The target was an ArsC family protein.

Target sequence: MLEIYLSRNTSRNQKLLSFCDSHGISYSSKEVSNLSREDLLCLFTKSSDCFTLLSPSLQRFKGHREMKLSELVTLVLRKPDQNLRLPIVVCEDNVYPDMSLEEARTFLPRSQKVVSFREHLFKDLVT

Starting minibinder sequence: SIRFTPEELREAFPEARRLARRAITGDLPVSTFLSPRFQRRMRLSIVALLQIVANPELSPRLRRAARRVLRALERGKFPPEN

Predicted starting complex, target first:
Amino acid sequence: MLEIYLSRNTSRNQKLLSFCDSHGISYSSKEVSNLSREDLLCLFTKSSDCFTLLSPSLQRFKGHREMKLSELVTLVLRKPDQNLRLPIVVCEDNVYPDMSLEEARTFLPRSQKVVSFREHLFKDLVT
Amino acid sequence: SIRFTPEELREAFPEARRLARRAITGDLPVSTFLSPRFQRRMRLSIVALLQIVANPELSPRLRRAARRVLRALERGKFPPEN
């Protein structure tokens, strides 16, 4: 099951959710307006570089030697819709910021992938 | 597939708990959190915690404590001690 943090762009959200629906990919989705500190820290711990999840305007803090992680979390949560590269998709232990349909086709699992190994075998035998 | 001895697991637990608490609270510099050294130590700590939980020869108190740390990492917060 995927976890999807929605953007403010409803058209883009709907394209991503429709892709998941059409490919039998189960998911839960939520908006980030009330994202908890615990949720954000959990996302940060799943990425080797948490700045990949953040908007370009926050990249200046990557070199800040005195900023604590808790302070960065507070900053992001002031305007999470603007400060996060949404939509963010969590697939097991992988986190995908700013997920595009091209990336969804490449990286997201599909329940239809093994539609019919048996059906494939029977096709070869019949023909 | 790093395997720790029971003695190594007992010695590793205090640091694993300490690193987990820092990551969950965010009480560390961002530069430390992003560093390869910290991330390697976090990965090794998680492996050690998993091996503590899985080893019936370790004390029940230690195994419960390790399980609590693993749950805290999954939830992003430490549960109450009680």
């Amino acid at each position: 099951m995927l976890e999807i943090y929605l953007s403010r762009n409803t058209s883009r959200n709907q394209k991503l959710l429709s892709f998941c629906d059409s490919h039998g990919i189960s998911y839960s989705s939520k908006e980030v307006s009330n994202l908890s500190r615990e949720d954000l820290l959990c996302l940060f711990t799943k990425s080797s570089d948490c700045f990949t999840l953040l908007s370009p305007s926050l990249q200046r803090f990557k070199g800040h030697r005195e900023m604590k992680l808790s302070e960065l979390v507070t900053l992001v949560l002031r305007k999470p819709d603007q400060n996060l590269r949404l939509p963010i998709v969590v697939c097991e232990d992988n986190v995908y910021p700013d997920m595009s349909l091209e990336e969804a086709r490449t990286f997201l699992p599909r329940s239809q992938k093994v539609v019919s190994f048996r059906e494939h075998l029977f096709k070869d035998l019949v023909t | 597939s790093i395997r720790f001895t029971p003695e190594e697991l007992r010695e590793a637990f205090p640091e694993a708990r300490r690193l987990a608490r820092r990551a969950i609270t965010g009480d560390l510099p961002v530069s430390t959190f992003l560093s390869p050294r910290f991330q390697r130590r976090m990965r090794l700590s998680i492996v050690a915690l998993l091996q503590i939980v899985a080893n019936p020869e370790l004390s029940p108190r230690l195994r419960r404590a390790a399980r609590r740390v693993l749950r805290a990492l999954e939830r992003g917060k430490f549960p109450p001690e009680n």

Every structure here was predicted, and every binding outcome was computed from the modelled interface rather than measured.

## Variant 1: L28G, V30D, F33G

In the starting binder, loop residue L28 and helix 2 residue V30 made backbone hydrogen bonds to target L69 and M67, respectively. V30 also nestled among target F51, M67, L69 and L72, while F33, on the same helix, lay against target F44, T45 and L69.

The resulting binder was predicted to be far looser than the start, which remained the current lead. It could not be placed reliably on the target. Removing large side chains and putting a charge into a hydrophobic patch probably both hurt.

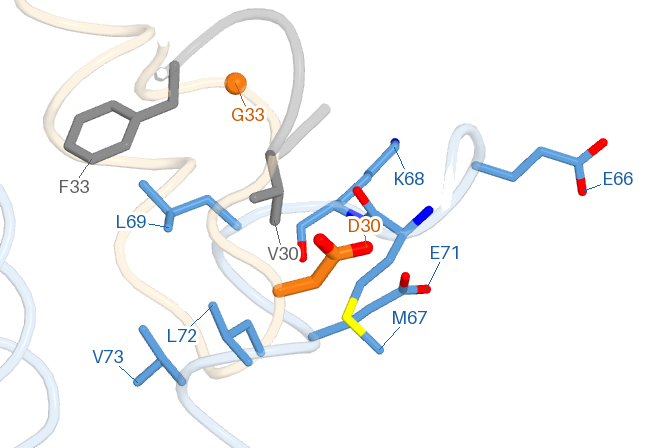
V30D and F33G laid onto the earlier pose, with old side chains gray, new ones orange, and target residues including M67, L69 and L72 blue. In every panel, a dashed line is a polar contact in that particular model; only those that persist from model to model count as bonds in the text.

## Variant 2: V30M, F33I, L34K

These edits changed V30, F33 and their helix 2 neighbour L34, which rested against target D49, F51 and K62.

Predicted binding was far worse than that of the current lead, and no dependable pose emerged. The hydrophobic replacements may have fitted poorly, or lysine may have been repelled by target K62.

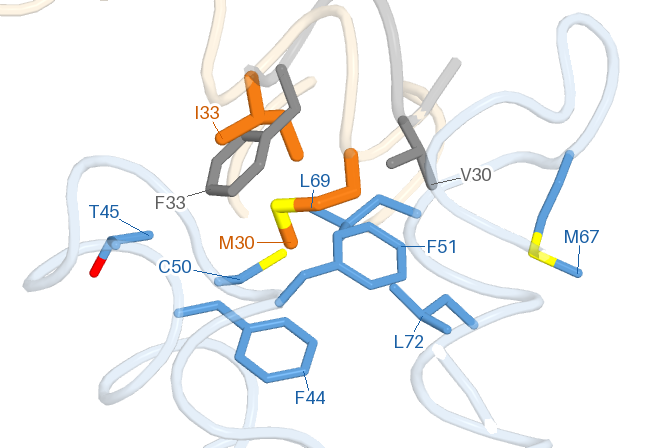
V30M and F33I laid onto the earlier pose, near target F44, F51, M67 and L69.

## Variant 3: T25V, V30I, K77E

Besides V30, this variant changed T25 in helix 1, which grazed target L41 and S70, and loop residue K77, which leaned on target E38.

Placed in the current lead, the edits seemed strongly unfavorable to modelled binding. The binder's position became uncertain. Isoleucine might have crowded the V30 site, and E77 might have repelled target E38, but neither effect was isolated.

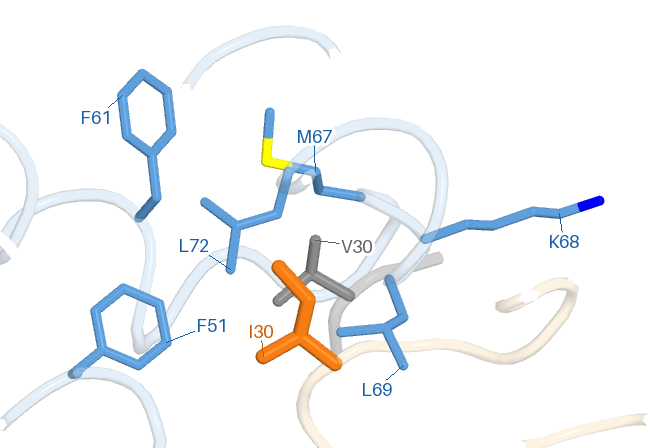
V30I with target F51, M67, L69 and L72.

## Variant 4: L28W, G76N

Both edits fell in binder loops. L28 met target L69 through side chain and backbone, whereas G76 only brushed target E38.

Modelled with the target, the variant was seemingly a much weaker binder, with no settled placement. Tryptophan may have been too bulky for the backbone pairing, or the other loop may have needed glycine's flexibility.

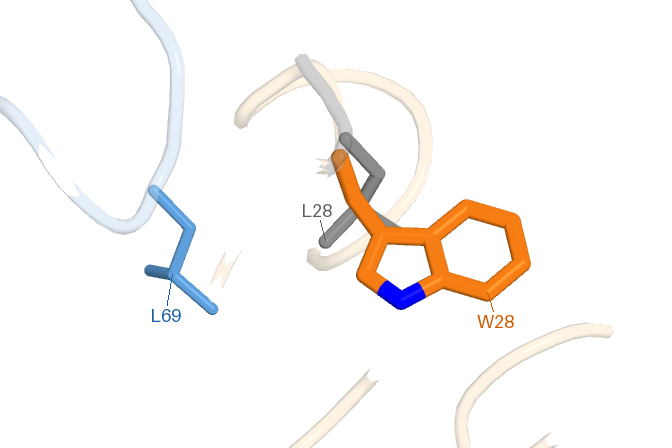
L28W with target L69.

## Variant 5: L28M, F33N, L34A

Binder L28 and F33 both lay against target L69, and L34 extended the nonpolar surface to target F51.

Versus the current lead, the variant was predicted to bind far worse. Its contacts could not be assigned reliably, but a polar asparagine and a small alanine plausibly left too little hydrophobic surface on helix 2.

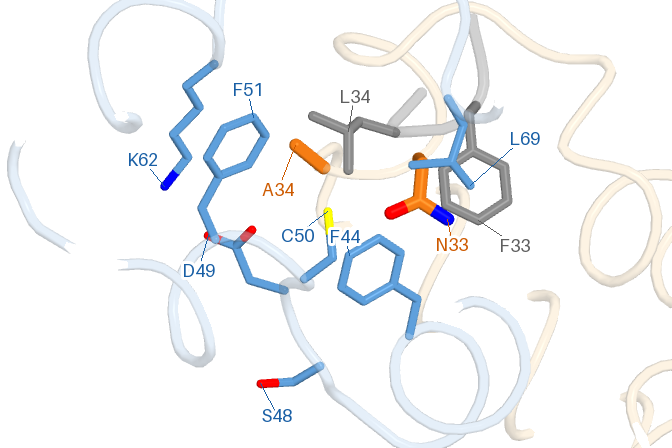
F33N and L34A with target F44, D49, F51, K62 and L69.

## Variant 6: D27I, S31K, F33Q

Binder loop residue D27 formed a salt bridge with target K68. In helix 2, S31 skimmed target R65 and F33 covered target F44, T45 and L69.

These edits gave a far looser predicted binder than the current lead, without a credible pose. The lost acid, a lysine near target R65 and a polar replacement for the ring could each have contributed.

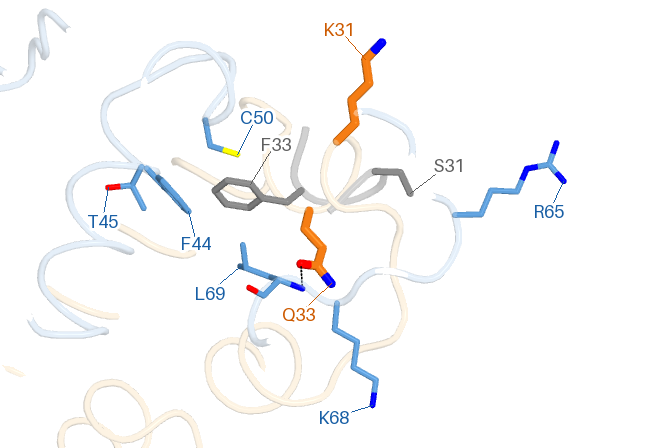
F33Q and S31K with target F44, T45, R65 and L69.

## Variant 7: D27E, F33L, K77E

This variant lengthened the acid paired with target K68, exchanged the ring on target F44 for leucine, and reversed the charge beside target E38.

Computed binding was far worse than that of the current lead. No trustworthy complex was available to explain why. Charge repulsion was one candidate, although even the conservative edits may have upset a close fit.

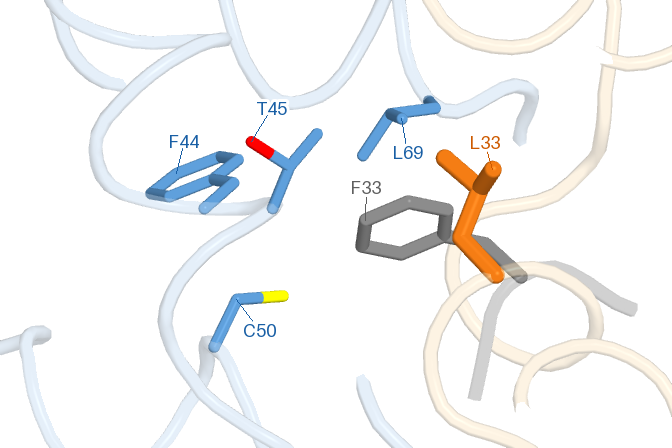
F33L laid onto the earlier pose, near target F44, T45, C50 and L69.

## Variant 8: A23V, I24Y, L50R

In binder helix 1, A23 and I24 only just reached target L41, with A23 also grazing target L69. L50 in helix 3 had no consistent target partner.

In the prediction, these edits seemed strongly favorable to binding, and the variant became the current lead. Y24 lay against target E38, both Y24 and T25 hydrogen-bonded through their backbones to target R37, and R50 formed a salt bridge with target D93. V23 still made only light contact. Binder M42 and R43 engaged target T45 as F33 released it. The broader polar interface probably helped, though no single edit could be credited.

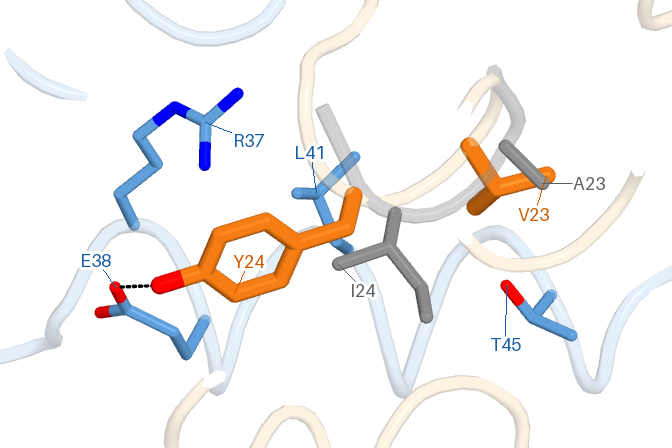
I24Y and A23V with target R37, E38, L41 and T45.

## Variant 9: Q39R, R71E, L73W

Binder Q39 in helix 3 rested on target S48. In helix 4, L73 brushed target T45 and R71 made no lasting contact.

The modelled variant was seemingly a stronger binder and became the current lead. R39 stayed against target S48 and hydrogen-bonded to the backbone of target T45 and S47. W73 settled on target T45, which binder M42 and R43 let go. Arginine's reach and hydrogen-bond donors suit exposed backbone carbonyls, a plausible source of the gain.

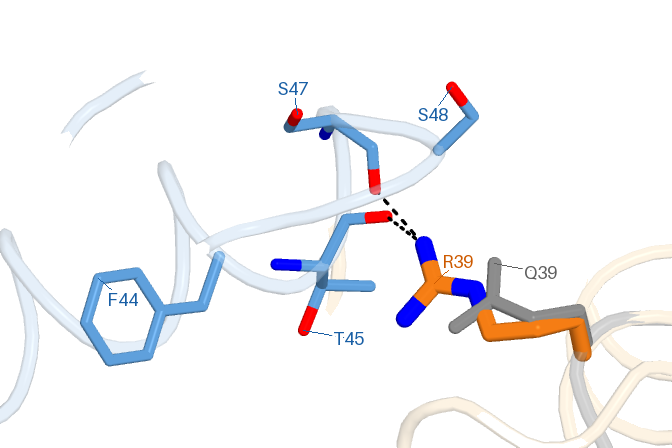
Q39R with target F44, T45, S47 and S48.

## Variant 10: V23A, Y24W, R39V

Binder V23 lightly touched target L41, T45 and L69, Y24 engaged target R37 and E38, and R39 held the backbone of target T45 and S47.

Against the current lead, the variant was expected to bind far worse, and its placement was unresolved. Valine cannot make arginine's side-chain hydrogen bonds, and the helix 1 edits may have compounded that loss.

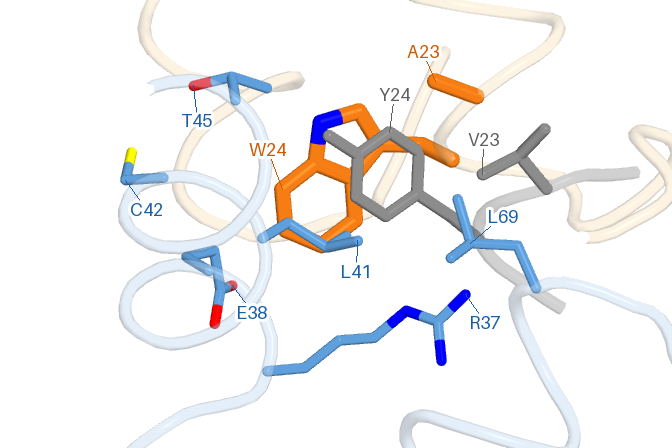
Y24W and V23A with target R37, E38, L41 and T45.

## Variant 11: R39Q, F78P

One edit returned R39, hydrogen-bonded to the target backbone, to glutamine. The other replaced binder loop residue F78, which had no regular target contact.

The resulting binder was predicted to be about as tight as the current lead, which was kept. Q39 retained contact with target S48 but lost the hydrogen bonds, and P78 found no stable partner. Binder F33 and M42 regained contact with target T45, perhaps compensating.

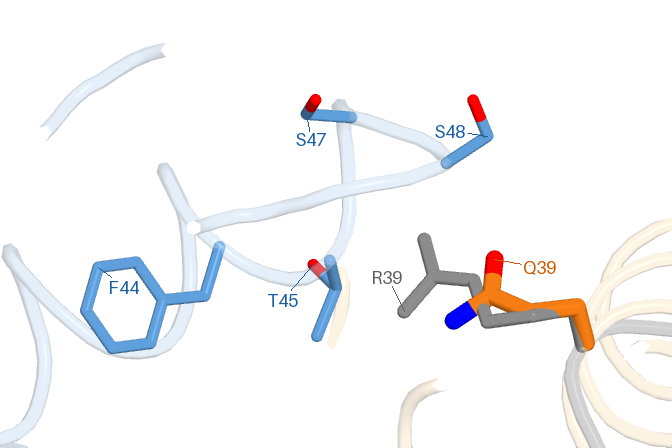
R39Q with target F44, T45, S47 and S48.

## Variant 12: W73L, F78P

Here the same loop edit accompanied a return to leucine at binder position 73, where tryptophan lay on target T45.

Predicted binding was better than that of the current lead, and both edits were carried forward. L73 only grazed target T45 and P78 only grazed target E38, but K77 gained a salt bridge with that glutamate. Proline may have steadied the loop, although the bridge had not appeared in variant 11, so the surrounding residues probably mattered too.

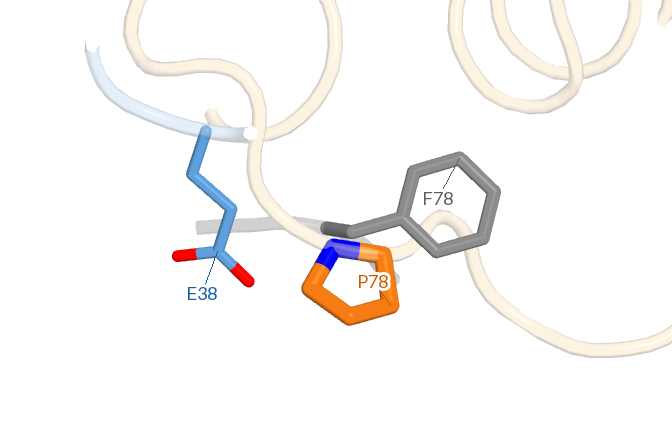
F78P with target E38.

## Variant 13: Y24V, D27A

The backbone of binder Y24 hydrogen-bonded to target R37, and D27 paired with target K68.

Introduced into the current lead, the edits seemed unfavorable to computed binding and were not kept. V24 merely brushed target L41, and A27 had no consistent partner. Also lost were the bonds from T25 to target R37, G26 to target L69 and K77 to target E38, suggesting that the smaller side chains loosened the surrounding interface.

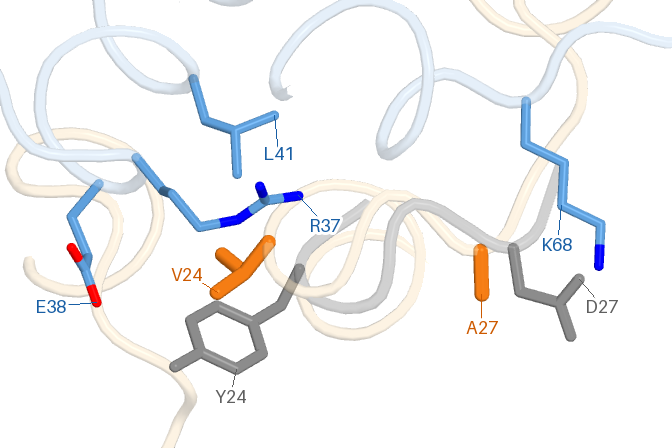
Y24V and D27A with target R37, E38, L41 and K68.

## Variant 14: V30W, L34R

Binder V30 sat among target F51, M67, K68, L69 and L72, and L34 lay against target D49, F51 and K62.

In the modelled complex, the variant appeared a much weaker binder than the current lead. W30 reached additional target residues, including C50, K62 and the H64 backbone, but the binder shifted, R34 sat near the like charge of target R65, and K77 lost its salt bridge. Tryptophan's bulk may have displaced the binder at a cost the extra contacts could not repay.

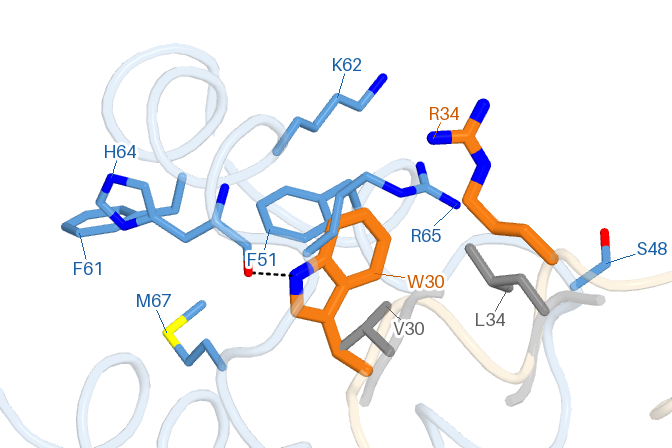
V30W and L34R, with the old binder laid onto the new pose, near target F51, K62, H64 and R65.

## Variant 15: Y24F, F33V, L34R

L34R recurred alongside edits to Y24, bonded to target R37, and F33, seated on target F44 and L69.

Versus the current lead, the variant was computed to bind far worse. F24 kept the backbone hydrogen bond, but V33 lost target F44 and K77 lost its salt bridge. R34 paired with target D49 yet lay close to positively charged target K62. Lost packing and repulsion probably outweighed the new charge pair.

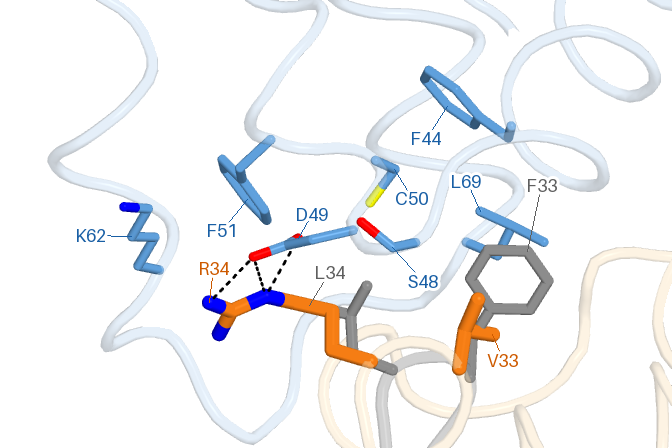
L34R and F33V with target F44, D49, F51, K62 and L69.

## Variant 16: Y24F, L34E, E74R

Y24F was combined with an acid in place of L34, next to target D49, F51 and K62. The remaining edit reversed the charge of E74 in helix 4, which skimmed target C42 and K46.

The result was a far looser predicted binder than the current lead, with no reliable pose. Target D49 may have repelled E34. With both an acid and a base nearby, this site plausibly disfavored either charge.

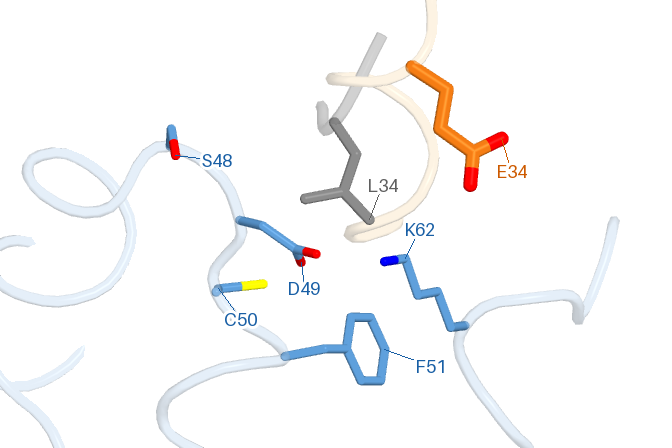
L34E laid onto the earlier pose, near target D49, F51 and K62.

## Variant 17: G26L, P29Y, V30I

In the binder loop, G26 made backbone hydrogen bonds with target L69 and S70, and P29 lightly touched target R65 and M67 through L69. V30 occupied the adjoining hydrophobic site.

Modelled binding was far worse than that of the current lead. L26 lay against target L41, L69 and S70 without glycine's hydrogen bonds, Y29 met target E66 and K68, and I30 lost target L69. The binder moved, and T25, D27 and L28 also lost contacts. A side chain at position 26 may have blocked the loop's close approach.

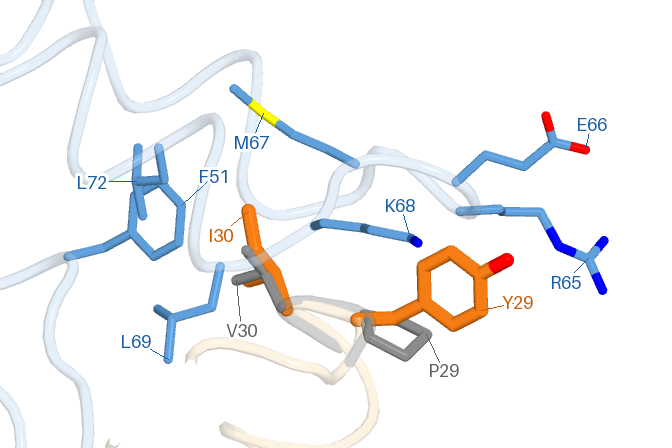
V30I and P29Y with target F51, E66, M67, K68 and L72.

## The final design

Variant 12 was the best overall, with far better predicted binding than the start and a confidently modelled interface. It carried A23V, I24Y, Q39R, L50R, R71E and F78P.

Final sequence: SIRFTPEELREAFPEARRLARRVYTGDLPVSTFLSPRFRRRMRLSIVALRQIVANPELSPRLRRAARRVLEALERGKPPPEN

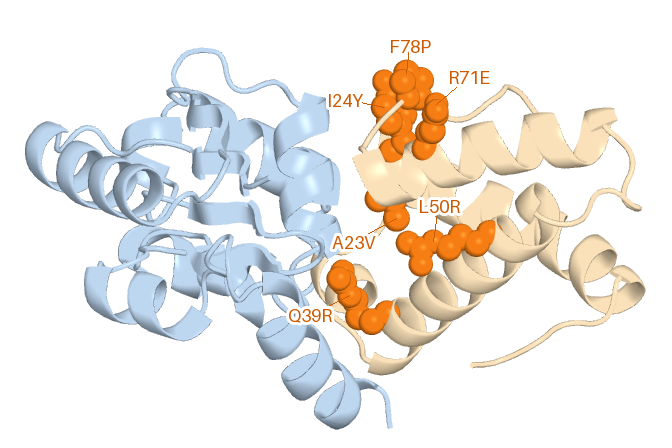
The whole final complex, with the target pale blue, the binder pale orange, and side chains that differ from the start as orange spheres.

Because edits always came in groups, preferences at single positions remained inferences. The predictions favored a binder whose G26, L28 and V30 paired backbones with target M67, L69 and S70. Around this, they favored closely fitting hydrophobic side chains: leucine at 28, compact valine at 30, phenylalanine at 33 reaching target F44, and leucine at 34 against target F51.

At the edges, they favored tyrosine at 24, with the backbone at 24 and 25 bonded to target R37, aspartate at 27 for target K68, and lysine at 77 for target E38. Binder M42 rested on target T45, and R39 bonded to the nearby target backbone, although a glutamine variant had held level. The R50 salt bridge was not among the final contacts.

The predictions went against variants that put a side chain at binder position 26, enlarged or charged 30, removed the ring at 33, placed either charge at 34, or discarded the complementary charges at 27 and 77.